# Designing a minibinder for the Rubisco small subunit

The target is the ribulose bisphosphate carboxylase small subunit of Prochlorococcus marinus subsp. pastoris.

Target sequence: MPFQSSVGDYQTVATLETFGFLPPMTQEEIYDQIAYIIAQGWSPVIEHVHPSGSMQTYWSYWKLPFFGEKDLNLVVSELEACHRAYPDHHVRIIGYDAYTQSQGTAFAVFQGR

Starting binder: ESEREMYFRQLVEIANPLGSEAAMPVFLRVFAENGFRLDEVYDLSLADLGRLVDLMTDAADEWFRENQ

In silico complex, binder last:
């Protein structure tokens, strides 16, 4: 069973601070998580930030949220494009649940330096 | 840069200062109030996309006034 740790309002920051201590996700695992987001009917959101700003609550959008997106490959290609444009930034993807207006899941894809 | 690409870039520029926690609720409110469906945003006509930019500009300005 994968270990999950939750620390209230600091969970995103704590996850980012420990980002380099967890095994990186494989490409297959990233694909599976994006497919899960799409299957939930959530909107993928790609965000990035320079590591000097990684403690900020708000990162920068890479383009717009993928409102109602169903094409997994499009989301992956935009993750790669974000990383090419900002190779030293952290890049994460968020599954946003428009029904509850809340973040359903979030995970890091590229670690910046 | 095409006119469509310019409008999408403007929407990102409006969204970024709001921050991720406020930007999505603002988008969703504007969509609901103006009859935009989530799954149609990327298929909007140029005229509707420009209208969405104007609506989002006004909504963001309102949000900043309310959250000072």

All structures and binding effects here are model predictions, so experiments might show something different.

## The first helix and its loop

Problem: Binder Ala15, in helix 1, rests against target Tyr61. What does A15F do?

Solution: Predicted binding is about the same, so the starting binder remains the working design. Phe15 also reaches target Leu64 and Pro65, but contacts lost along binder helix 2 may cancel that gain.

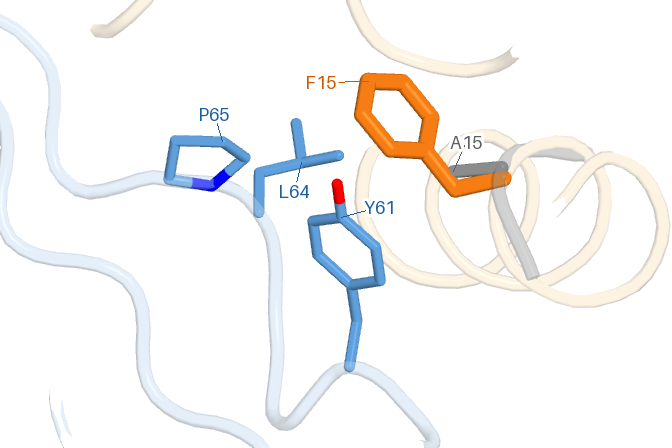
A15F, with the old side chain gray, the new one orange, and target Tyr61, Leu64 and Pro65 blue. Each close-up shows one of several predicted models, with close polar atoms joined by dashes; only those that persist from model to model count as bonds in the text.

Problem: Binder Phe8, Ala15 and Leu38 touch target Leu64, Tyr61 and Phe67, respectively, while binder Glu21 hydrogen-bonds to target Tyr58. How does F8L/A15F/E21M/L38K fare?

Solution: This variant is predicted to bind more weakly and is dropped. Met21 lies against target Ser102 and Gln103 instead, and binder Tyr42 stops hydrogen-bonding to target Pro65. The lost hydrogen bonds may contribute.

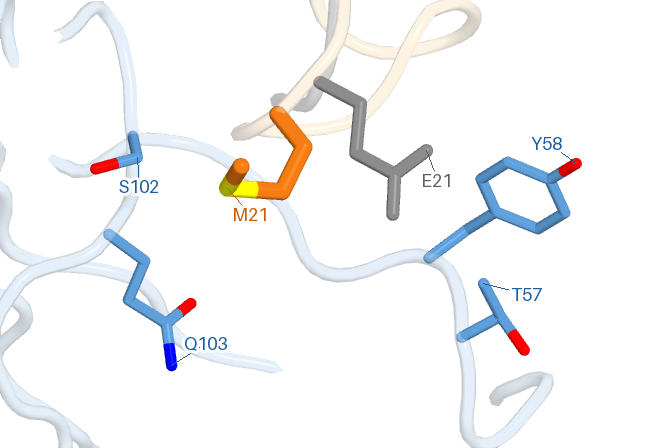
E21M with target Tyr58, Ser102 and Gln103.

Problem: Binder Asn16, in helix 1, hydrogen-bonds to the backbone of target Tyr61. What follows from N16V?

Solution: The binder is predicted to bind more tightly, and N16V enters the working design. Val16 only grazes target Tyr61 and Lys63. Binder Ser20 gains a hydrogen bond to the backbone of target Trp59, but other packing is lost, so the contacts offer no clear explanation.

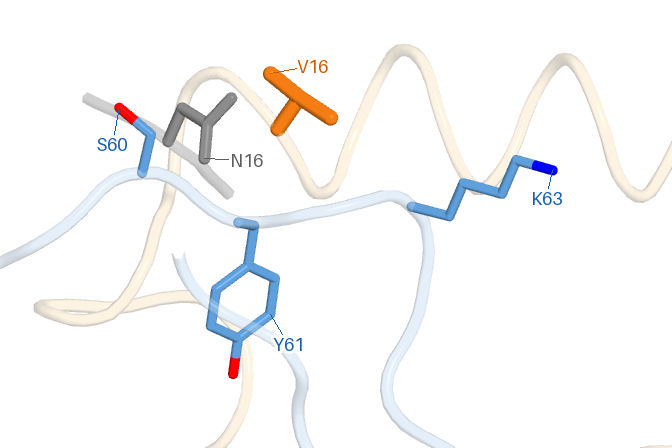
N16V with target Ser60, Tyr61 and Lys63.

## The loop and neighboring helices

Problem: Binder Phe8 and loop residue Gly19 brush target Leu64 and Tyr61, respectively. Leu28, in binder helix 2, meets target Tyr96, Ala98 and Gln101. What about F8L/G19Y/L28Y?

Solution: Predicted to bind far more weakly, the variant is discarded. It has no reliable placement on the target. The tyrosines might crowd the interface or restrict a loop that needs glycine's flexibility.

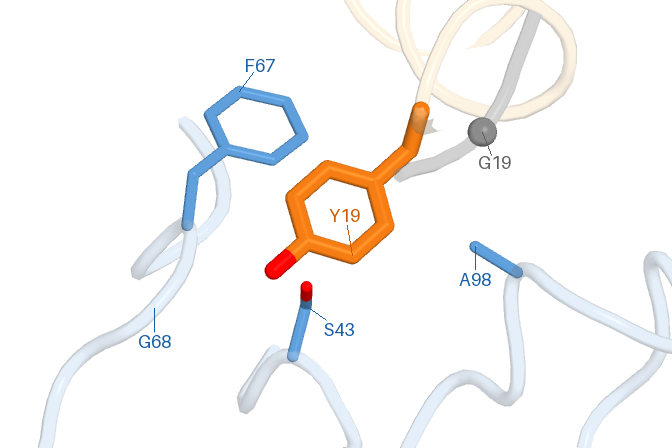
G19Y, with the old binder overlaid on the new pose, and target Phe67, Gly68 and Ala98.

Problem: Binder Ser20 touches target Tyr58 and bonds to Trp59's backbone. Binder Ala15 skims target Tyr61, Lys63 and Leu64, binder Phe31 meets target Phe67, and binder Pro17 has no stable contact. What does A15F/P17R/S20E/F31L do?

Solution: It is predicted to bind much more weakly and is not kept. The bound arrangement is uncertain, though repulsion between the new Glu20 and target Glu47 is one possible cause.

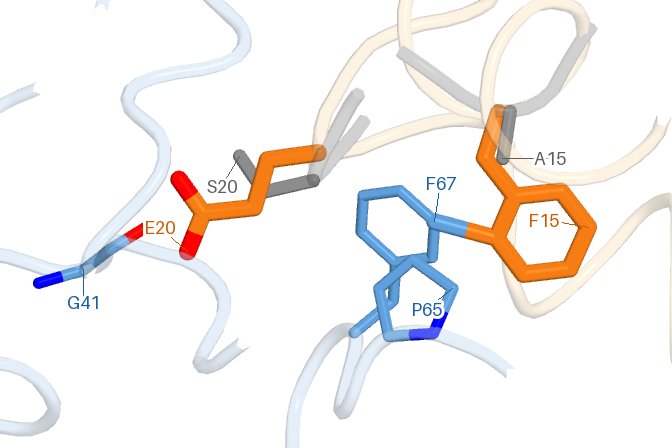
S20E and A15F, with the old binder overlaid on the new pose, and target Gly41, Pro65 and Phe67.

Problem: In binder helix 2, Ala23 touches target Tyr61; Met24, target Pro65, Phe67 and Tyr96; and Phe27, target Leu64 and Phe67. How does A23G/M24I/F27L compare?

Solution: The working design stays, as this variant is predicted to bind far more weakly. No dependable complex emerges. Glycine may loosen the helix, while branched isoleucine and smaller leucine may fit the hydrophobic surface poorly.

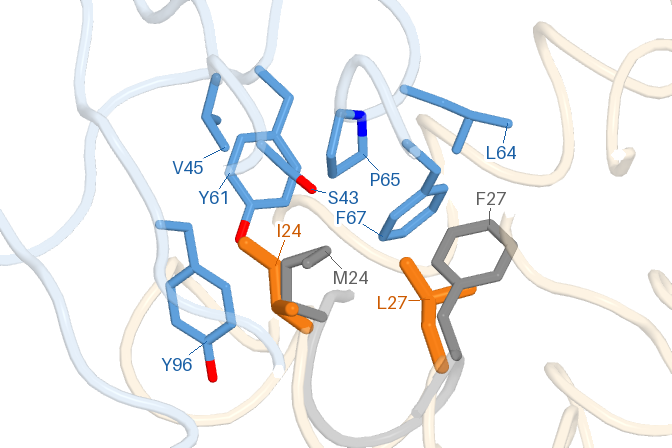
M24I and F27L with target Leu64, Pro65, Phe67 and Tyr96.

## Around target Glu47 and Tyr61

Problem: Binder Met6 and Glu13 make no lasting contact. Binder Ala15 still skims target Tyr61, Lys63 and Leu64, and binder Ser20 meets target Tyr58 and Trp59. What happens with M6R/E13D/A15F/S20K?

Solution: This variant is predicted to bind more tightly and becomes the working design. Lys20 forms a salt bridge with target Glu47 and a hydrogen bond to target Gln103, despite the target's positive Arg92 nearby. Phe15 covers target Tyr61, Leu64 and Pro65. Charge pairing and aromatic packing plausibly help, though their shares cannot be separated.

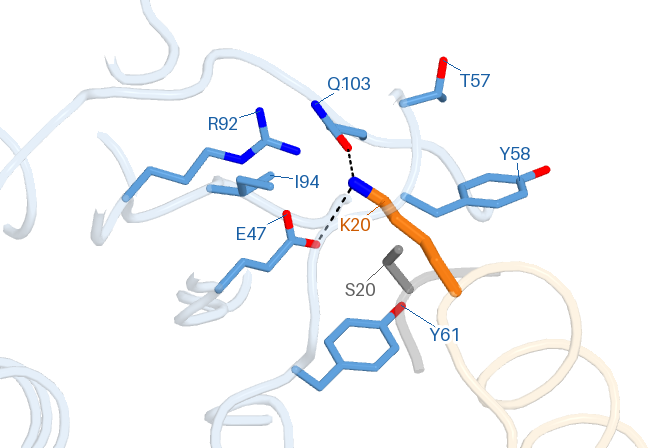
S20K with target Glu47, Tyr58, Arg92 and Gln103.

Problem: Binder Val16 now leans on target Lys63. What does the reversal V16N do?

Solution: The result is predicted to bind far more weakly, so Val16 stays. Asn16 regains its bond to the backbone of target Tyr61, but binder Lys20 loses its salt bridge and its packing against target Glu47 and Tyr61, probably a poor trade.

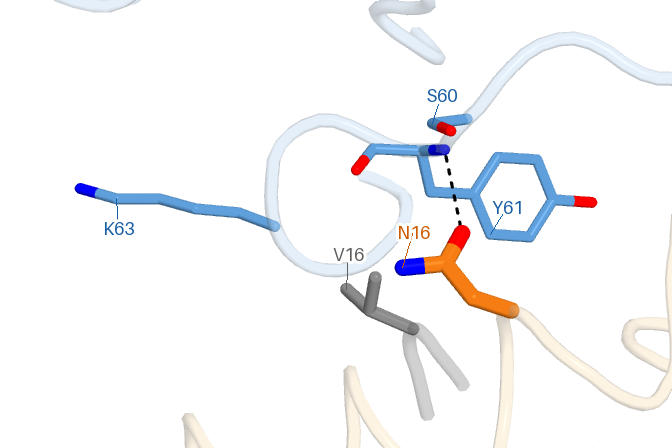
V16N with target Ser60, Tyr61 and Lys63.

## From target Tyr61 to Gly68

Problem: Binder Val16 touches target Lys63, whereas binder Pro17 and Asp39, in helices 1 and 3, lack stable contacts. How does V16N/P17R/D39Y fare?

Solution: Predicted to bind more tightly, it becomes the working design. Asn16 bonds to the backbone of target Tyr61, and this time binder Lys20 keeps its salt bridge. Tyr39 lies against target Phe67 and Gly68, while Arg17 finds no steady partner. Since V16N alone was harmful, its companions apparently compensate, perhaps through added packing or a helix freed of proline.

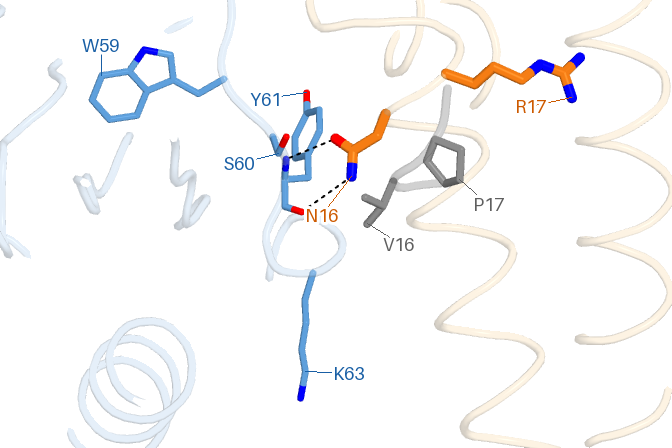
V16N and P17R with target Ser60, Tyr61 and Lys63.

Problem: Binder Leu38 and Tyr39 both touch target Phe67, the tyrosine also reaching target Gly68. Binder Phe31 no longer holds a contact. What does F31L/L38A/Y39E change?

Solution: Predicted binding hardly moves, and the working design stands. Ala38 still meets target Phe67, while Glu39 only brushes it. Packing gained by binder Leu28 and Tyr42 may offset the losses.

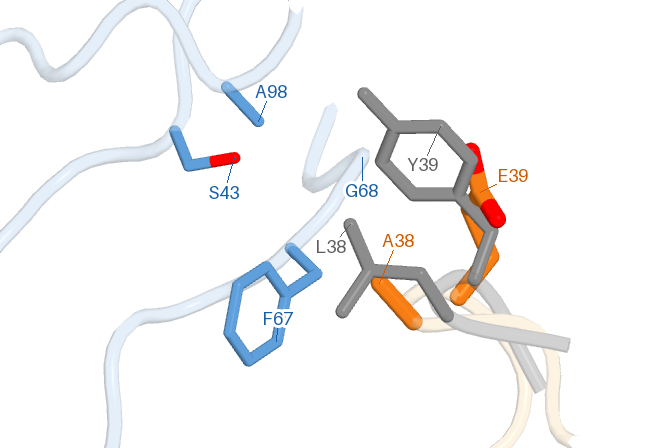
Y39E and L38A with target Phe67, Gly68 and Ala98.

Problem: Binder Phe8 touches target Leu64, binder Val12 meets target Tyr61, Lys63 and Leu64, and binder Lys20 pairs with target Glu47. What about F8W/V12E/K20I?

Solution: This combination is predicted to bind much more weakly and is dropped. Trp8 still touches target Leu64, but Glu12 retains only target Lys63, and Ile20 cannot form a salt bridge. Lost hydrophobic packing and charge pairing may both matter.

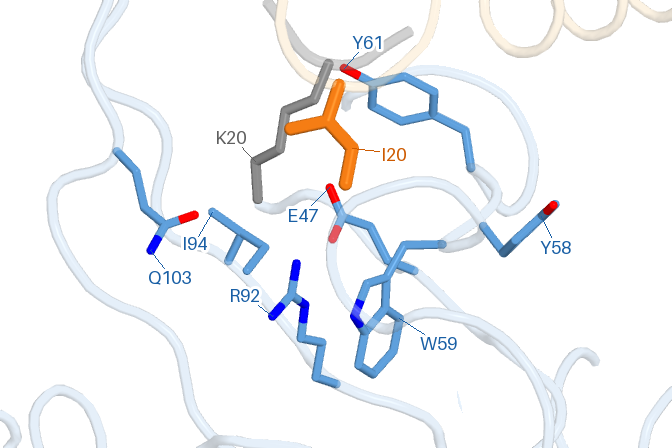
K20I with target Glu47, Trp59 and Gln103.

Problem: Binder Phe15 covers target Tyr61, Leu64 and Pro65, and binder Tyr39 meets target Phe67 and Gly68. Asp58, in binder helix 4, has no regular contact. How does F15M/Y39E/D58E compare?

Solution: It is predicted to bind about as tightly and is not adopted. Met15 keeps only target Tyr61, and Glu39 scarcely engages. New packing by binder Ala23 and Phe27 may compensate.

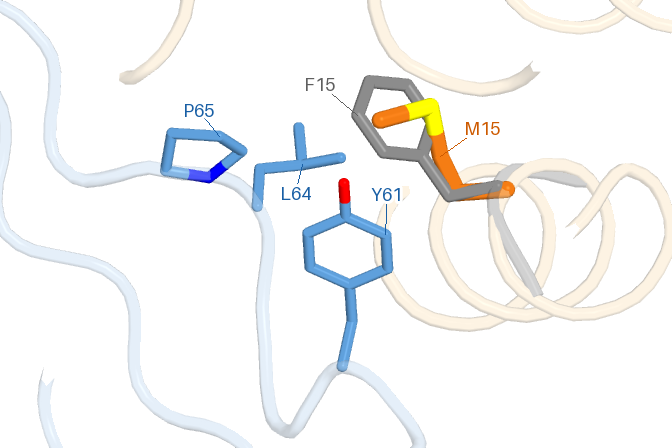
F15M with target Tyr61, Leu64 and Pro65.

Problem: Binder Phe15 and Tyr39 hold those same contacts, binder Lys20 pairs with target Glu47, and binder Glu21 lacks a steady partner. What does F15A/K20R/E21G/Y39E do?

Solution: The variant is predicted to bind more weakly and is set aside. Arg20 preserves the salt bridge, but Ala15 touches only target Tyr61, and Gly21 and Glu39 make marginal contact. Thinner packing and a looser loop may be responsible.

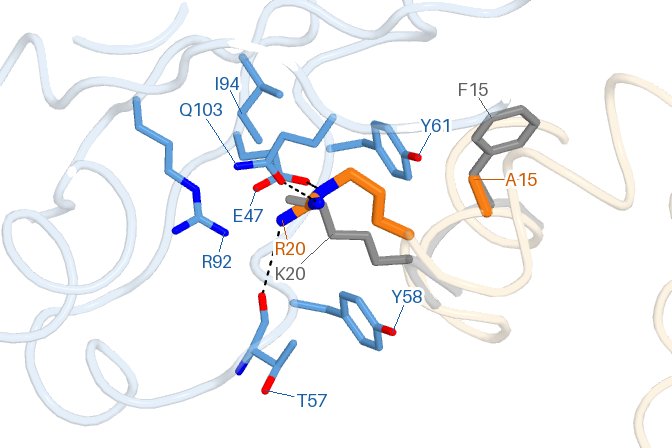
K20R and F15A with target Glu47, Tyr61 and Ile94.

## The binder's framework and central face

Problem: Binder Ser2, near the amino terminus, Phe31 in helix 2 and Leu46 in helix 4 all lack stable target contacts. What follows from S2T/F31L/L46I?

Solution: The binder is predicted to bind more tightly, and all three substitutions are kept. None of the new residues steadily touches the target, so contacts do not explain the gain.

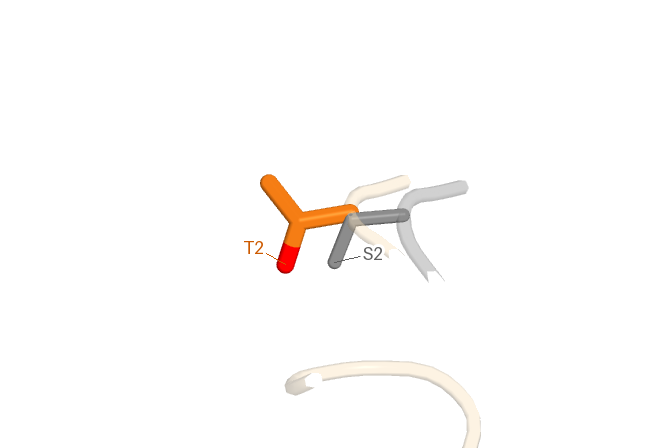
S2T, with no target residue near enough to draw.

Problem: Binder Leu11 touches target Leu64; binder Met24, target Pro65, Phe67 and Tyr96; and binder Tyr39, target Phe67 and Gly68. How does L11S/M24W/Y39N fare?

Solution: It is predicted to bind far more weakly and is rejected. Its position on the target is unresolved. Tryptophan may be too bulky, while serine and asparagine give up hydrophobic surface.

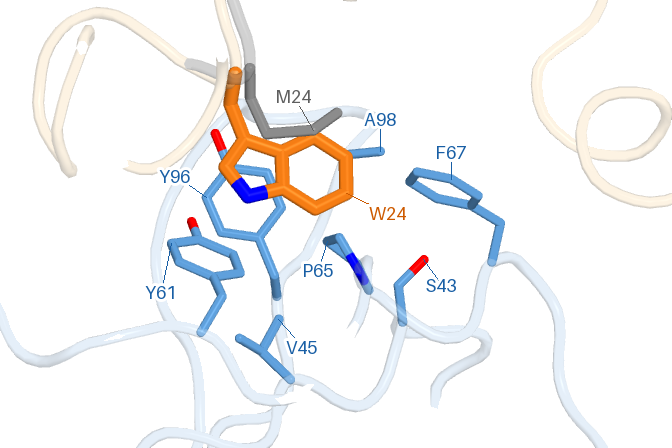
M24W with target Pro65, Phe67 and Tyr96.

## The whole interface

The best design is the variant produced by S2T/F31L/L46I, and it is predicted to bind far more tightly than the start. Altogether it carries S2T/M6R/E13D/A15F/P17R/S20K/F31L/D39Y/L46I.

Final sequence: ETERERYFRQLVDIFNRLGKEAAMPVFLRVLAENGFRLYEVYDLSIADLGRLVDLMTDAADEWFRENQ

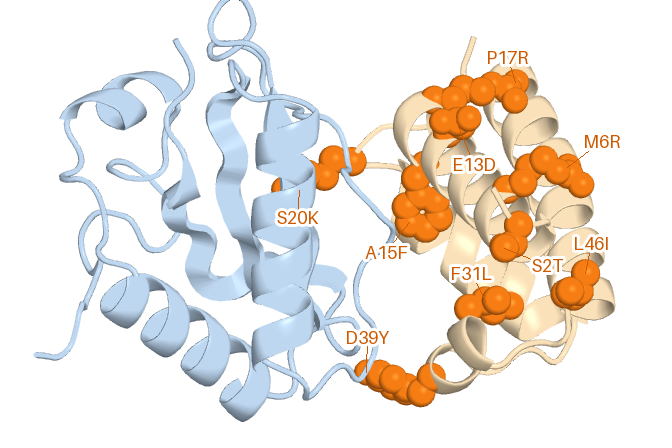
The final complex, with the target pale blue, the binder pale orange and side chains that differ from the start as orange spheres.

The predictions favor a hydrophobic face over target Tyr61, Leu64, Pro65 and Phe67, supplied by binder Phe8, Leu11, Val12, Phe15, Met24, Phe27, Leu38 and Tyr39. Binder positions 15, 38 and 39 tolerate some variation. Polar contacts complete the interface: binder Lys20 pairs with target Glu47, while binder Asn16 and Tyr42 hydrogen-bond to the target backbone, although the preference at position 16 depends on the surrounding sequence.

The predictions disfavor variants with glutamate or isoleucine at binder position 20, charge at 12, bulky rings at 19 and 28, or a replacement for Met24. Each of those substitutions came with others, so these cautions remain inferences.